The target is bacterial ribonuclease H.

Target sequence: MENMMKVTIYTDGACSGNPGAGGWAAVLMVADRKKEISGYEATTTNNRMELQAVIEALKCLKFSCEVDLYSDSAYVVNAFKQNWLGNWQKNGWKNAAKQDVSNKDQWQELLRLSKLHRITWHKVRGHSDNIYNNRCDELAVAAYKEAGKASKTGEK

Starting binder, an 80-residue minibinder: MTERERRRRILADAFGPAIGDRDDDDWARRVRGLDPRDRRVLRRLLRRAFAESGSEEAAEYLRHIDRLFDRIDREDERRR

Predicted structure:
Amino acid sequence: MENMMKVTIYTDGACSGNPGAGGWAAVLMVADRKKEISGYEATTTNNRMELQAVIEALKCLKFSCEVDLYSDSAYVVNAFKQNWLGNWQKNGWKNAAKQDVSNKDQWQELLRLSKLHRITWHKVRGHSDNIYNNRCDELAVAAYKEAGKASKTGEK
Amino acid sequence: MTERERRRRILADAFGPAIGDRDDDDWARRVRGLDPRDRRVLRRLLRRAFAESGSEEAAEYLRHIDRLFDRIDREDERRR
């Protein structure tokens, strides 16, 4: 669609351990407009938070968009650039050991969402000069630290 | 302003609706700033985009958006 809205999205996930408390964040931008989102999970992994950031960012979009998506996760970016998802669909979502691929639940949701939009996937170097990737890291870390404060109070 | 630049500006104003933003005051203010032709183009774009989405959430939000456009157009006619 030649008149699709073009959205730039930066995403990041963070986790205090593996497993551990983790957070995810995204920044969605069109021209000079910006939206920041973030969330928390009490027990998770870094890869799950990287995937969740992308899932939640795409869920924000209420209609089909042209998306430039930036992630510092090779795990996320290579899945689309190297067509892991296509291969998993053909083989029943199995790894070499014939078990369900890790994070199958999130990959299936992300595949569904990715078909709704025209997405170009960009790998960003971690801890780079990129201010939006750095902002996502800040938001993701803040999300699980803030939840840890609420958990420590423990009341009501 | 070129026609290409005009279309990009109109598409940027679709951002709030695209993310389901319910802060209508800011979005309505931006839309009021468009001349009526550009407002009609934006409305048409949003209607098509939400129809293609097909979800109940999209349909509900489209009804909300349509009511806001109707209100803005009525306000504009009264001032003329």
């Amino acid at each position: 669609m030649e008149n699709m809205m073009k959205v730039t999205i930066y995403t990041d996930g963070a986790c205090s351990g593996n497993p551990g408390a983790g957070g995810w964040a995204a920044v969605l931008m069109v021209a000079d407009r910006k939206k920041e989102i973030s969330g928390y999970e009490a027990t998770t992994t870094n890869n799950r938070m990287e995937l969740q950031a992308v899932i939640e960012a795409l869920k924000c979009l209420k209609f089909s968009c042209e998306v430039d998506l930036y992630s510092d996760s090779a795990y996320v970016v290579n899945a689309f650039k190297q067509n892991w998802l296509g291969n998993w669909q053909k083989n029943g979502w199995k790894n070499a050991a014939k078990q369900d691929v890790s994070n199958k639940d999130q990959w299936q949701e992300l595949l569904r969402l990715s078909k709704l939009h025209r997405i170009t996937w960009h790998k960003v170097r971690g801890h780079s000069d990129n201010i939006y990737n750095n902002r996502c890291d800040e938001l993701a870390v803040a999300a699980y630290k803030e939840a840890g404060k609420a958990s420590k109070t423990g009341e009501k | 302003m070129t026609e290409r630049e005009r279309r990009r500006r109109i598409l940027a104003d679709a951002f709030g609706p695209a993310i389901g933003d319910r802060d209508d005051d800011d979005w309505a203010r931006r839309v009021r700033g468009l001349d009526p032709r550009d407002r009609r183009v934006l409305r048409r774009l949003l209607r098509r985009a939400f129809a293609e989405s097909g979800s109940e959430e999209a349909a509900e939000y489209l009804r909300h958006i349509d009511r806001l456009f109707d209100r803005i157009d009525r306000e504009d006619e009264r001032r003329r």

All structures and outcomes here are computer predictions, and none has been confirmed by experiment.

The first trial is A12E/R30F/L46T/E52Q. The binder's Ala12 grazes target Val30, Ala31 and Arg33, its Arg30 lies against the like-charged Arg33, Leu46 rests on target Phe63, and Glu52 has no steady partner. Does this variant gain or lose predicted affinity? It loses a great deal, and no reliable complex emerges. Shortening the leucine may strip hydrophobic cover from Phe63, though any of the four swaps could contribute.

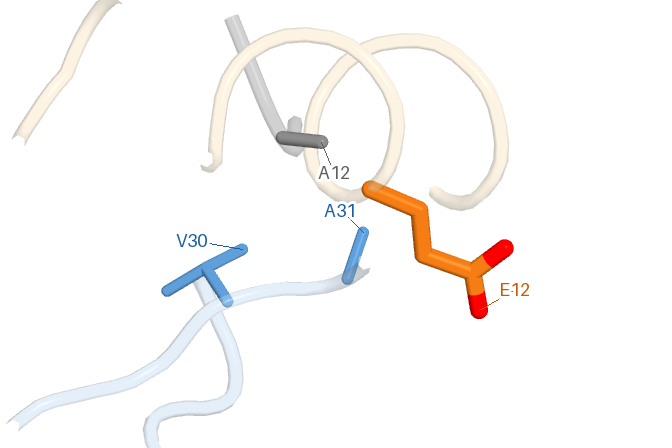
A12E, overlaid on the earlier pose near target Val30 and Ala31, with the old side chain gray, the new one orange and target residues blue. In every panel, a dashed line is a polar contact in that particular model; a bond that most other predictions lack is treated as absent in the text.

Next comes A18R/R48K/S53N/E57Q. Binder Ala18 touches target Met5 and Phe63, Arg48 meets Met1, and target Lys62 takes hydrogen bonds from Ala18 and Ser53 and a salt bridge from Glu57. Is the binder expected to hold on any differently? Yes, far less well, with no dependable pose. Arginine probably suits the greasy surroundings of position 18 poorly, and glutamine cannot form the salt bridge.

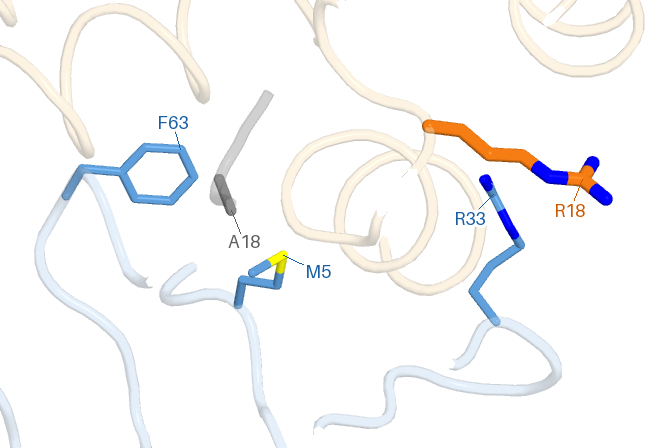
A18R, overlaid on the earlier pose beside target Met5, Arg33 and Phe63.

In L11Y/D26S/E52R/E57D, binder Leu11 starts out brushing target Asn3, Met4, Met5 and Val30. Asp26 and Glu52 lack partners, and Glu57 pairs with target Lys62. Do the swaps weaken or strengthen predicted binding? They weaken it. Arg52 reaches target Glu2, but Tyr11 still only skims the surface and Asp57 loses the salt bridge, perhaps because it is one carbon too short.

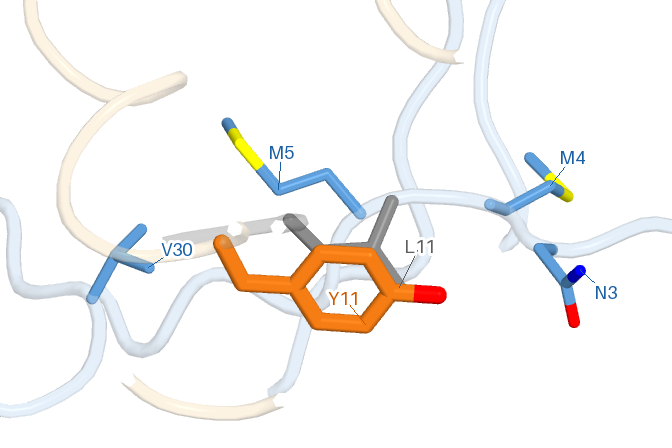
L11Y near target Asn3, Met4, Met5 and Val30.

A49M/F50Y alters the binder's third helix, where Ala49 sits on target Phe63 and Phe50 contacts both Lys62 and Phe63. Would it hurt the modelled grip? Yes, badly, leaving no trustworthy pose. Both replacements are larger, so crowding around Phe63 is a plausible cause.

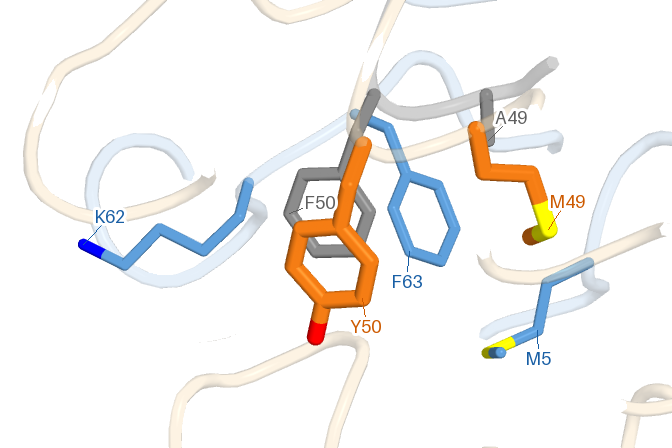
A49M and F50Y with target Met5, Lys62 and Phe63.

A12S/R30V replaces binder Ala12, lightly touching target Val30 through Arg33, and binder Arg30, which leans on Arg33. What does it do to predicted affinity? It lowers it sharply, and the binder finds no convincing position. Valine is a poor helix former and might unsettle the second helix, but the contacts do not reveal which swap matters.

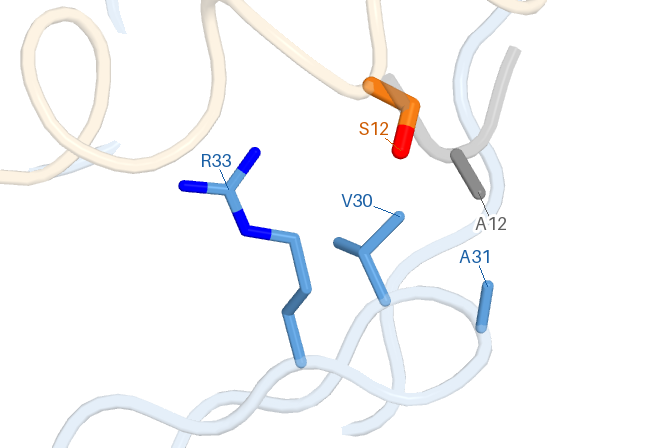
A12S near target Val30, Ala31 and Arg33.

Now take F15I/G20Q. Binder Phe15 spreads across target Leu28, Met29, Val30, Arg33, Lys34 and Lys35, while the loop residue Gly20 grazes Lys62. Is affinity predicted to rise or fall? It falls steeply, with no credible complex. Isoleucine probably cannot cover the target's strands as a flat ring does, and the loop may also need glycine's flexibility.

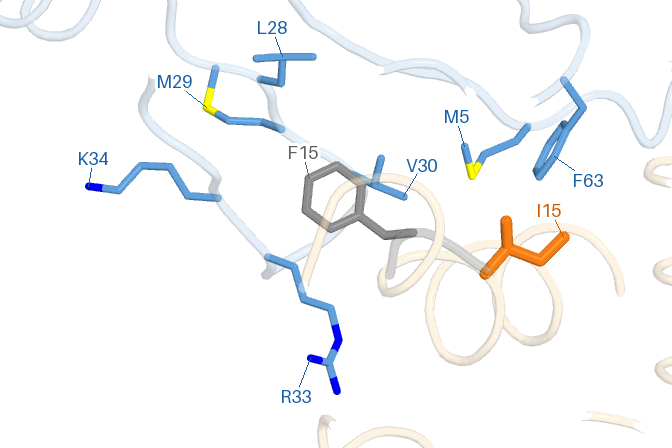
F15I among target Met5, Leu28, Met29, Val30, Arg33, Lys34 and Phe63.

A18L/A49G changes two binder alanines that touch target Phe63. Ala18 also contacts Met5 and shares a backbone hydrogen bond with Lys62. Does the modelled hold change? Yes, it becomes much better, and this variant is now the incumbent, the design that further swaps build on. Leu18 keeps those contacts and adds target Leu61 and Cys65, while Gly49 only skims Phe63. Binder Arg8 also settles on Ala31, and Ala12 gains a backbone hydrogen bond to Arg33. Leucine seems to fill a hydrophobic hollow and glycine may make room, although their effects cannot be separated.

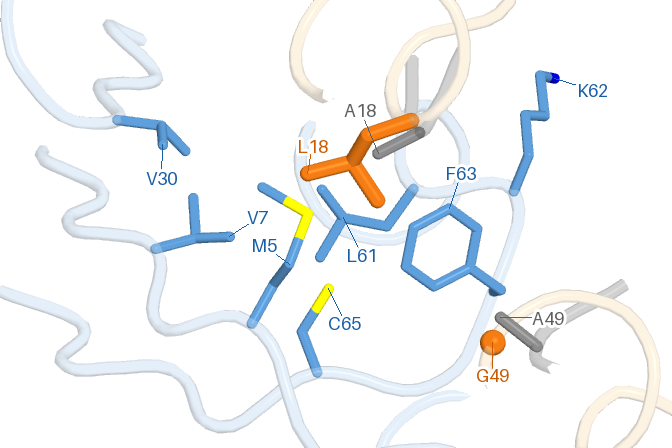
A18L and A49G with target Met5, Val7, Val30, Leu61, Lys62, Phe63 and Cys65.

Consider G20A/S53Y. In the incumbent, Gly20 brushes target Lys62, and Ser53 brushes Lys62 and Phe63. Is binding predicted to weaken or strengthen? It weakens greatly, and no pose is dependable. Glycine allows backbone angles that alanine disfavors, so the loop may be strained, but this pair alone cannot clear the tyrosine.

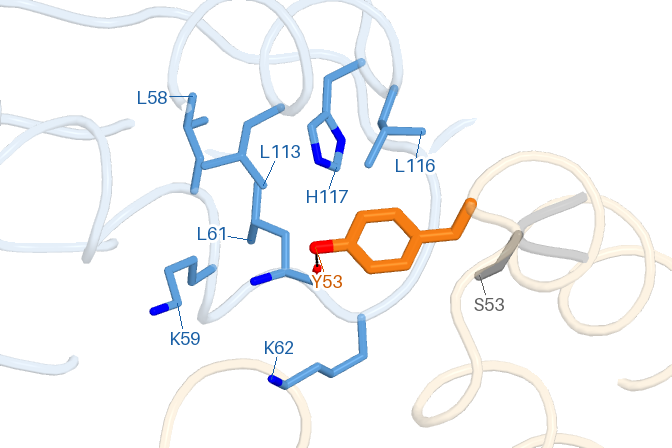
S53Y near target Leu58, Lys59, Leu61, Lys62, Leu113, Leu116 and His117.

D13I/S53Y pairs the same swap of binder Ser53, beside target Lys62 and Phe63, with one at Asp13, which has no steady contact. Would this harm the predicted grip? No, it improves it, and both swaps enter the incumbent. Tyr53 lies against target Lys62, Phe63, Leu116 and His117 and makes a backbone hydrogen bond to Ser64. Binder Gly49 also bonds to the Ser64 backbone, and Leu45 gains Met4. Since Ile13 touches nothing steadily, the ring's wider reach is the likelier cause, which casts suspicion on G20A in the previous trial.

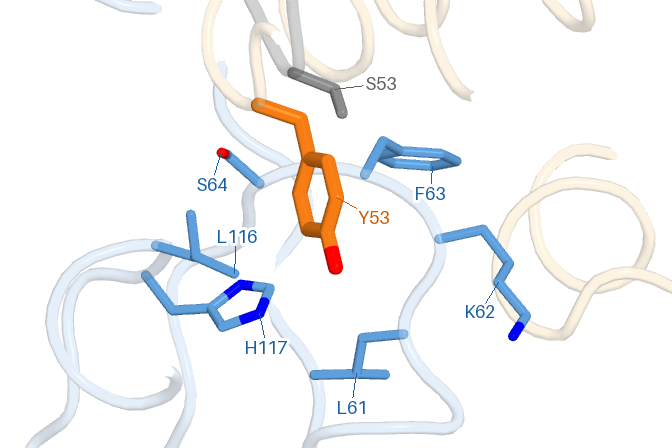
S53Y with target Leu61, Lys62, Phe63, Ser64, Leu116 and His117.

P17V/I19T acts on the binder's first helix, where Pro17 grazes target Lys62 and Phe63 and Ile19 rests on Lys35. What happens to computed affinity? It is about unchanged, so the incumbent stays. Val17 packs against Phe63, and Thr19 keeps Lys35, adding a backbone hydrogen bond to it and contact with target Cys60. Binder Arg8 and Leu45 lose Ala31 and Met4, so gains and losses may cancel.

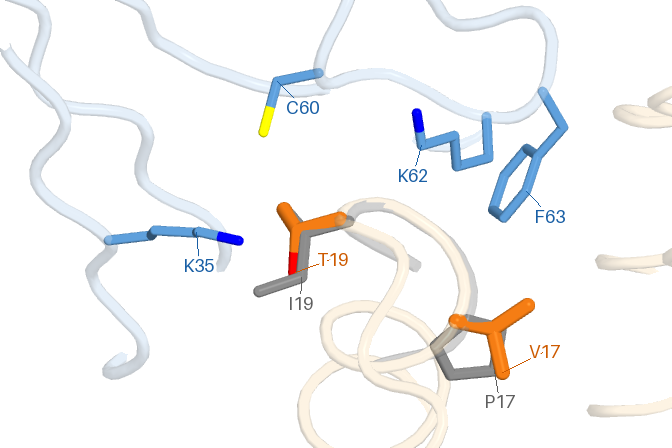
I19T and P17V with target Lys35, Cys60, Lys62 and Phe63.

In R30Q/E60R, the binder gives up Arg30, close to the target's positive Arg33, and Glu60, which has no partner. Does the variant gain or lose predicted affinity? Neither, and it is not kept. Neither new residue makes steady contact, and binder Phe15 slips off target Leu28. The repulsion between the arginines apparently costs little.

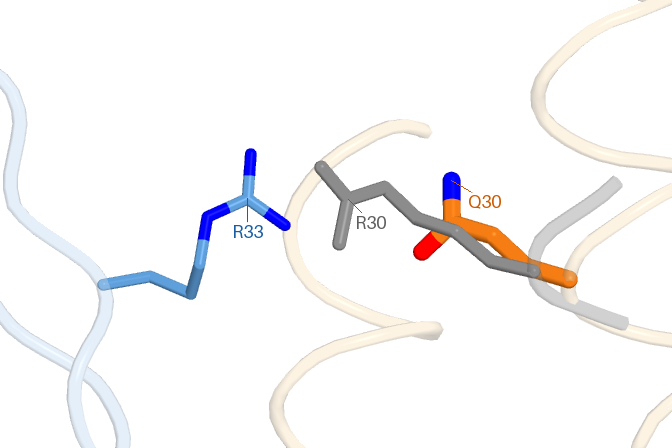
R30Q beside target Arg33.

R8Y/I19E replaces binder Arg8, which lies on target Ala31, and Ile19, which lies on Lys35. Is the binder expected to hold on differently? Yes, it loses hold. Both contacts survive, and Glu19 even forms a salt bridge with Lys35, so the contacts do not explain the loss. An exposed charge pair may be worth less than isoleucine's fit against the lysine's carbon chain.

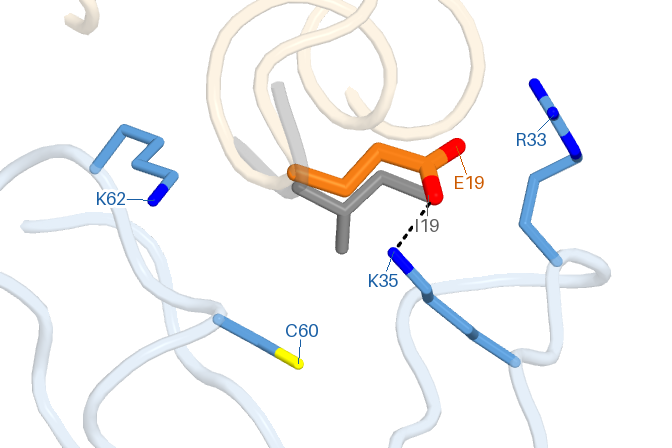
I19E near target Arg33, Lys35, Cys60 and Lys62.

Next is L11M/L18E/L45V/E52Q. Binder Leu11 grazes target Met5, Val30 and Ala31, and Leu18 nestles among Met5, Leu61, Phe63 and Cys65. Leu45 covers target Met4 and Met5, and Glu52 sits near the like-charged Glu2. Does predicted binding weaken or strengthen? It weakens drastically, with no reliable pose. Burying a charge at position 18 is the leading suspect, in keeping with the earlier arginine, though both came with other swaps.

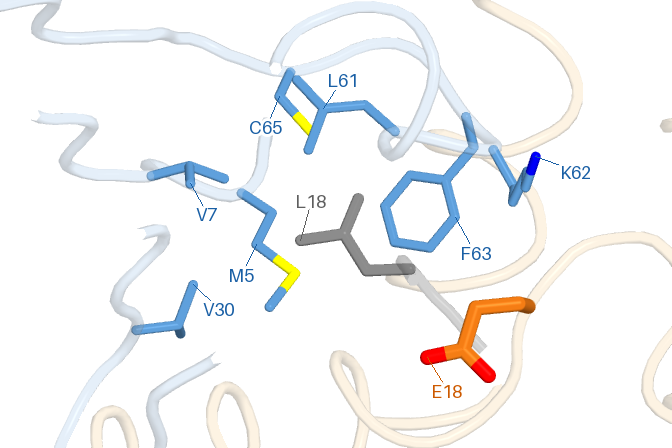
L18E, overlaid on the earlier pose among target Met5, Val7, Val30, Leu61, Lys62, Phe63 and Cys65.

I19S/R48L changes binder Ile19, on target Lys35, and Arg48, in light contact with Glu2 and Asn3. Would it hurt the computed grip? Yes, severely. Ser19 makes a backbone hydrogen bond to Lys35 but no longer packs against it, and Leu48 merely brushes Asn3. Binder Arg8 gains a salt bridge with Asp32, while Ala12 loses its bond to Arg33 and Leu45 leaves Met4. Serine may be too small where threonine was tolerated, and losing a positive charge near Glu2 could also matter.

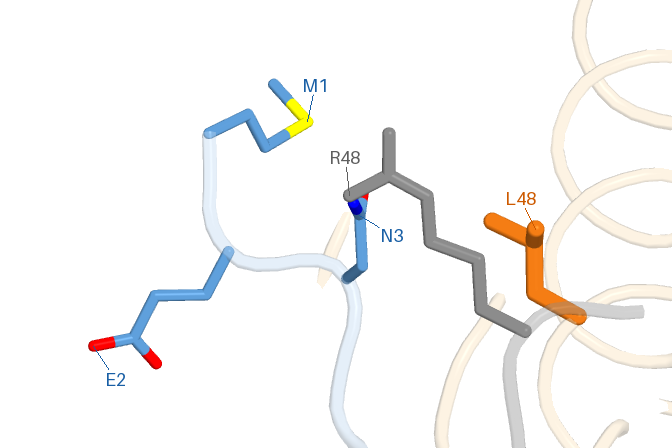
R48L near target Met1, Glu2 and Asn3.

R8E/R30K swaps two binder arginines, Arg8 on target Ala31 and Arg30 near target Arg33. What does it do to predicted affinity? It leaves it much the same, and the incumbent stands. Glu8 only grazes Ala31, and Lys30 preserves the like-charge pairing. Neither arginine appears essential.

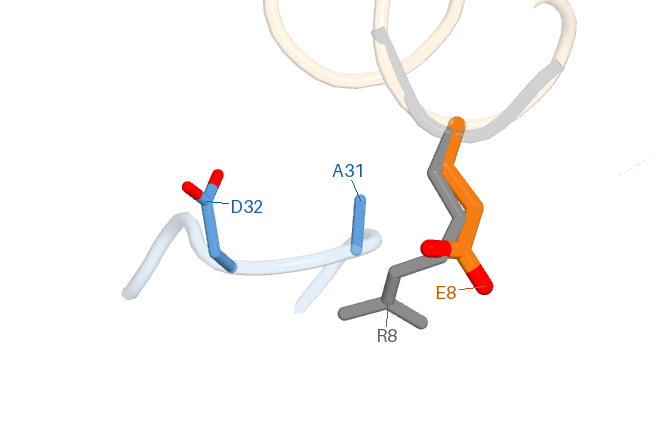
R8E near target Ala31 and Asp32.

With A14I/I19L, the residues replaced are binder Ala14, against target Met5, and Ile19, against Lys35. Is affinity predicted to go up or down? It goes far down. Ile14 adds target Phe63 and Leu19 adds Cys60, but binder Phe15 loses Leu28, Leu45 loses Met5, and Arg8 moves from Ala31 to Asp32. The extra bulk at 14 or the different branching at 19 may disturb the fit of neighboring side chains.

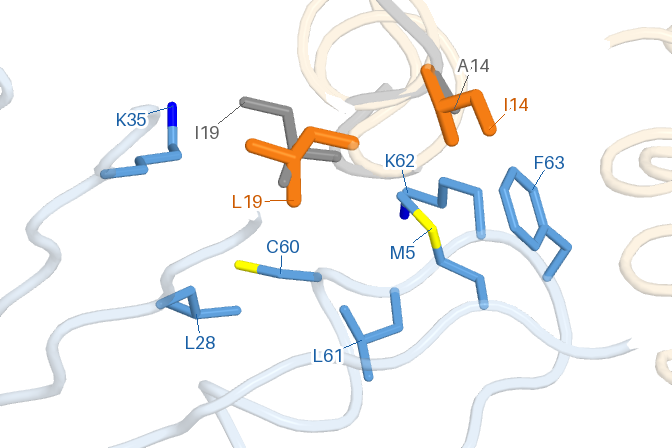
I19L and A14I with target Met5, Leu28, Lys35, Cys60, Leu61, Lys62 and Phe63.

In A12S/R37E/Y61R/I65Y, binder Ala12 begins against target Arg33, with a backbone hydrogen bond to it. Binder Arg37, Tyr61 and Ile65 have no steady partners. Does the modelled hold change? Yes, it improves, and all four swaps join the incumbent. Ser12 keeps both interactions and adds a hydrogen bond to target Asp32, while the other three remain off the interface. That bond is the visible gain, though indirect effects are possible. The earlier loss with A12S may therefore reflect R30V or the different starting design.

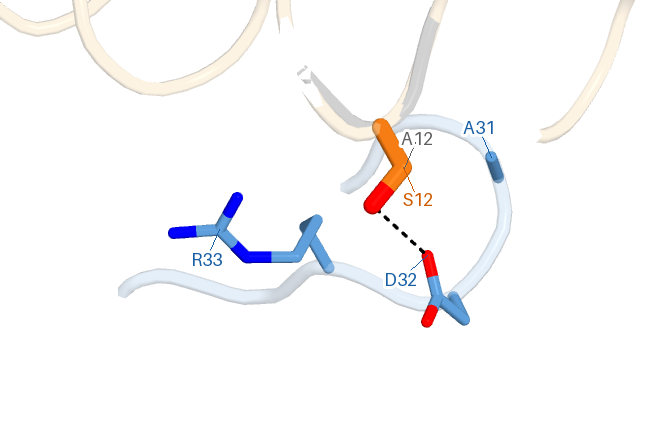
A12S with target Ala31, Asp32 and Arg33.

Take L11F/F15D/R48Y/Y53L. Binder Leu11 skims target Met5, Val30 and Ala31, and Phe15 covers Val30 and Arg33 through Lys35. Arg48 bonds to the backbone of target Glu2, and Tyr53 spans Lys62, Phe63, Leu116 and His117. Is predicted binding weakened or strengthened? It is greatly weakened, with no convincing complex. Removing both broadly contacting rings probably outweighs anything the two new rings offer.

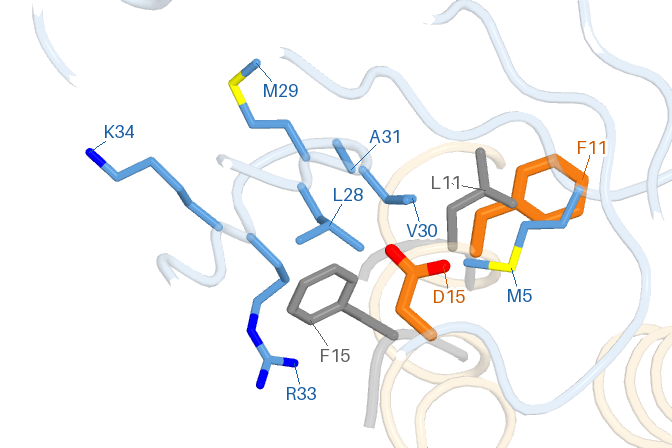
F15D and L11F, overlaid on the earlier pose near target Met5, Leu28, Met29, Val30, Ala31, Arg33 and Lys34.

In R7L/G20A/L45E/Y53H, binder Arg7 starts by brushing target Glu2 and Asn3, and Gly20 by brushing Cys60 and Lys62. Leu45 covers target Met4 and Met5, and Tyr53 reaches from Lys62 to His117. Would the swaps hurt the predicted grip? Yes, heavily, and the binder shifts position. Leu7 has no steady contact, Ala20 meets Lys35, and Glu45 only grazes Phe63. His53 moves to target Lys115, Leu116 and His117, and binder Ser12 loses its bond to Asp32. A charge facing the methionines and another change to the loop glycine are both plausible causes.

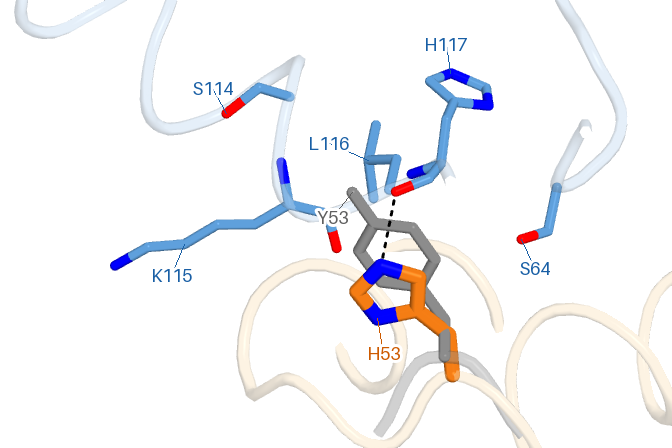
Y53H, with the old binder overlaid on the new pose, near target Ser64, Ser114, Lys115, Leu116 and His117.

The best design overall carries A12S/D13I/A18L/R37E/A49G/S53Y/Y61R/I65Y. It has a confidently modelled interface and is predicted to bind far better than the starting binder.

Final sequence: MTERERRRRILSIAFGPLIGDRDDDDWARRVRGLDPEDRRVLRRLLRRGFAEYGSEEAAERLRHYDRLFDRIDREDERRR

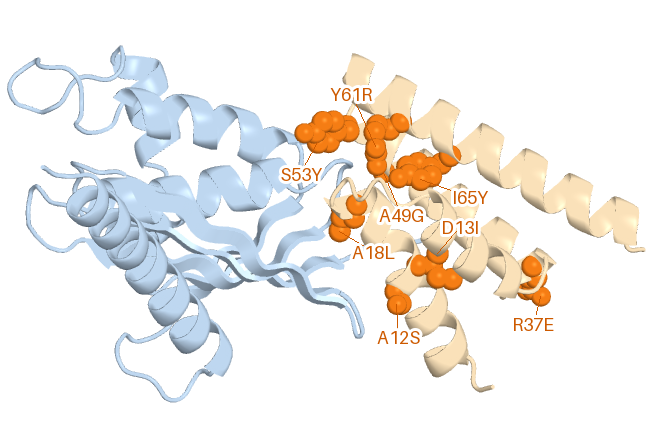
The final complex, with the target pale blue, the binder pale orange and side chains that differ from the start as orange spheres.

The predictions favor a binder that surrounds the target's hydrophobic patch at Met5 and Phe63. That means leucine at binder position 18, supported by Leu45, Leu46 and Phe50, with small residues at 14 and 49. Two rings extend the interface: Phe15 across the target's strands, and Tyr53 toward Leu116 and His117. At the edges, the models favor serine at 12 to meet target Asp32 and a beta-branched residue, isoleucine or threonine, at 19 against Lys35. Binder positions 8 and 30 tolerate some polar replacements.

Because the swaps came in groups, what to avoid is inferred. The predictions disfavor charges at binder positions 18 and 45, extra bulk at 14 and 49, replacing Gly20, and giving up Phe15 or Tyr53. A new contact or salt bridge does not by itself ensure better predicted binding, especially when it disturbs the packing already there.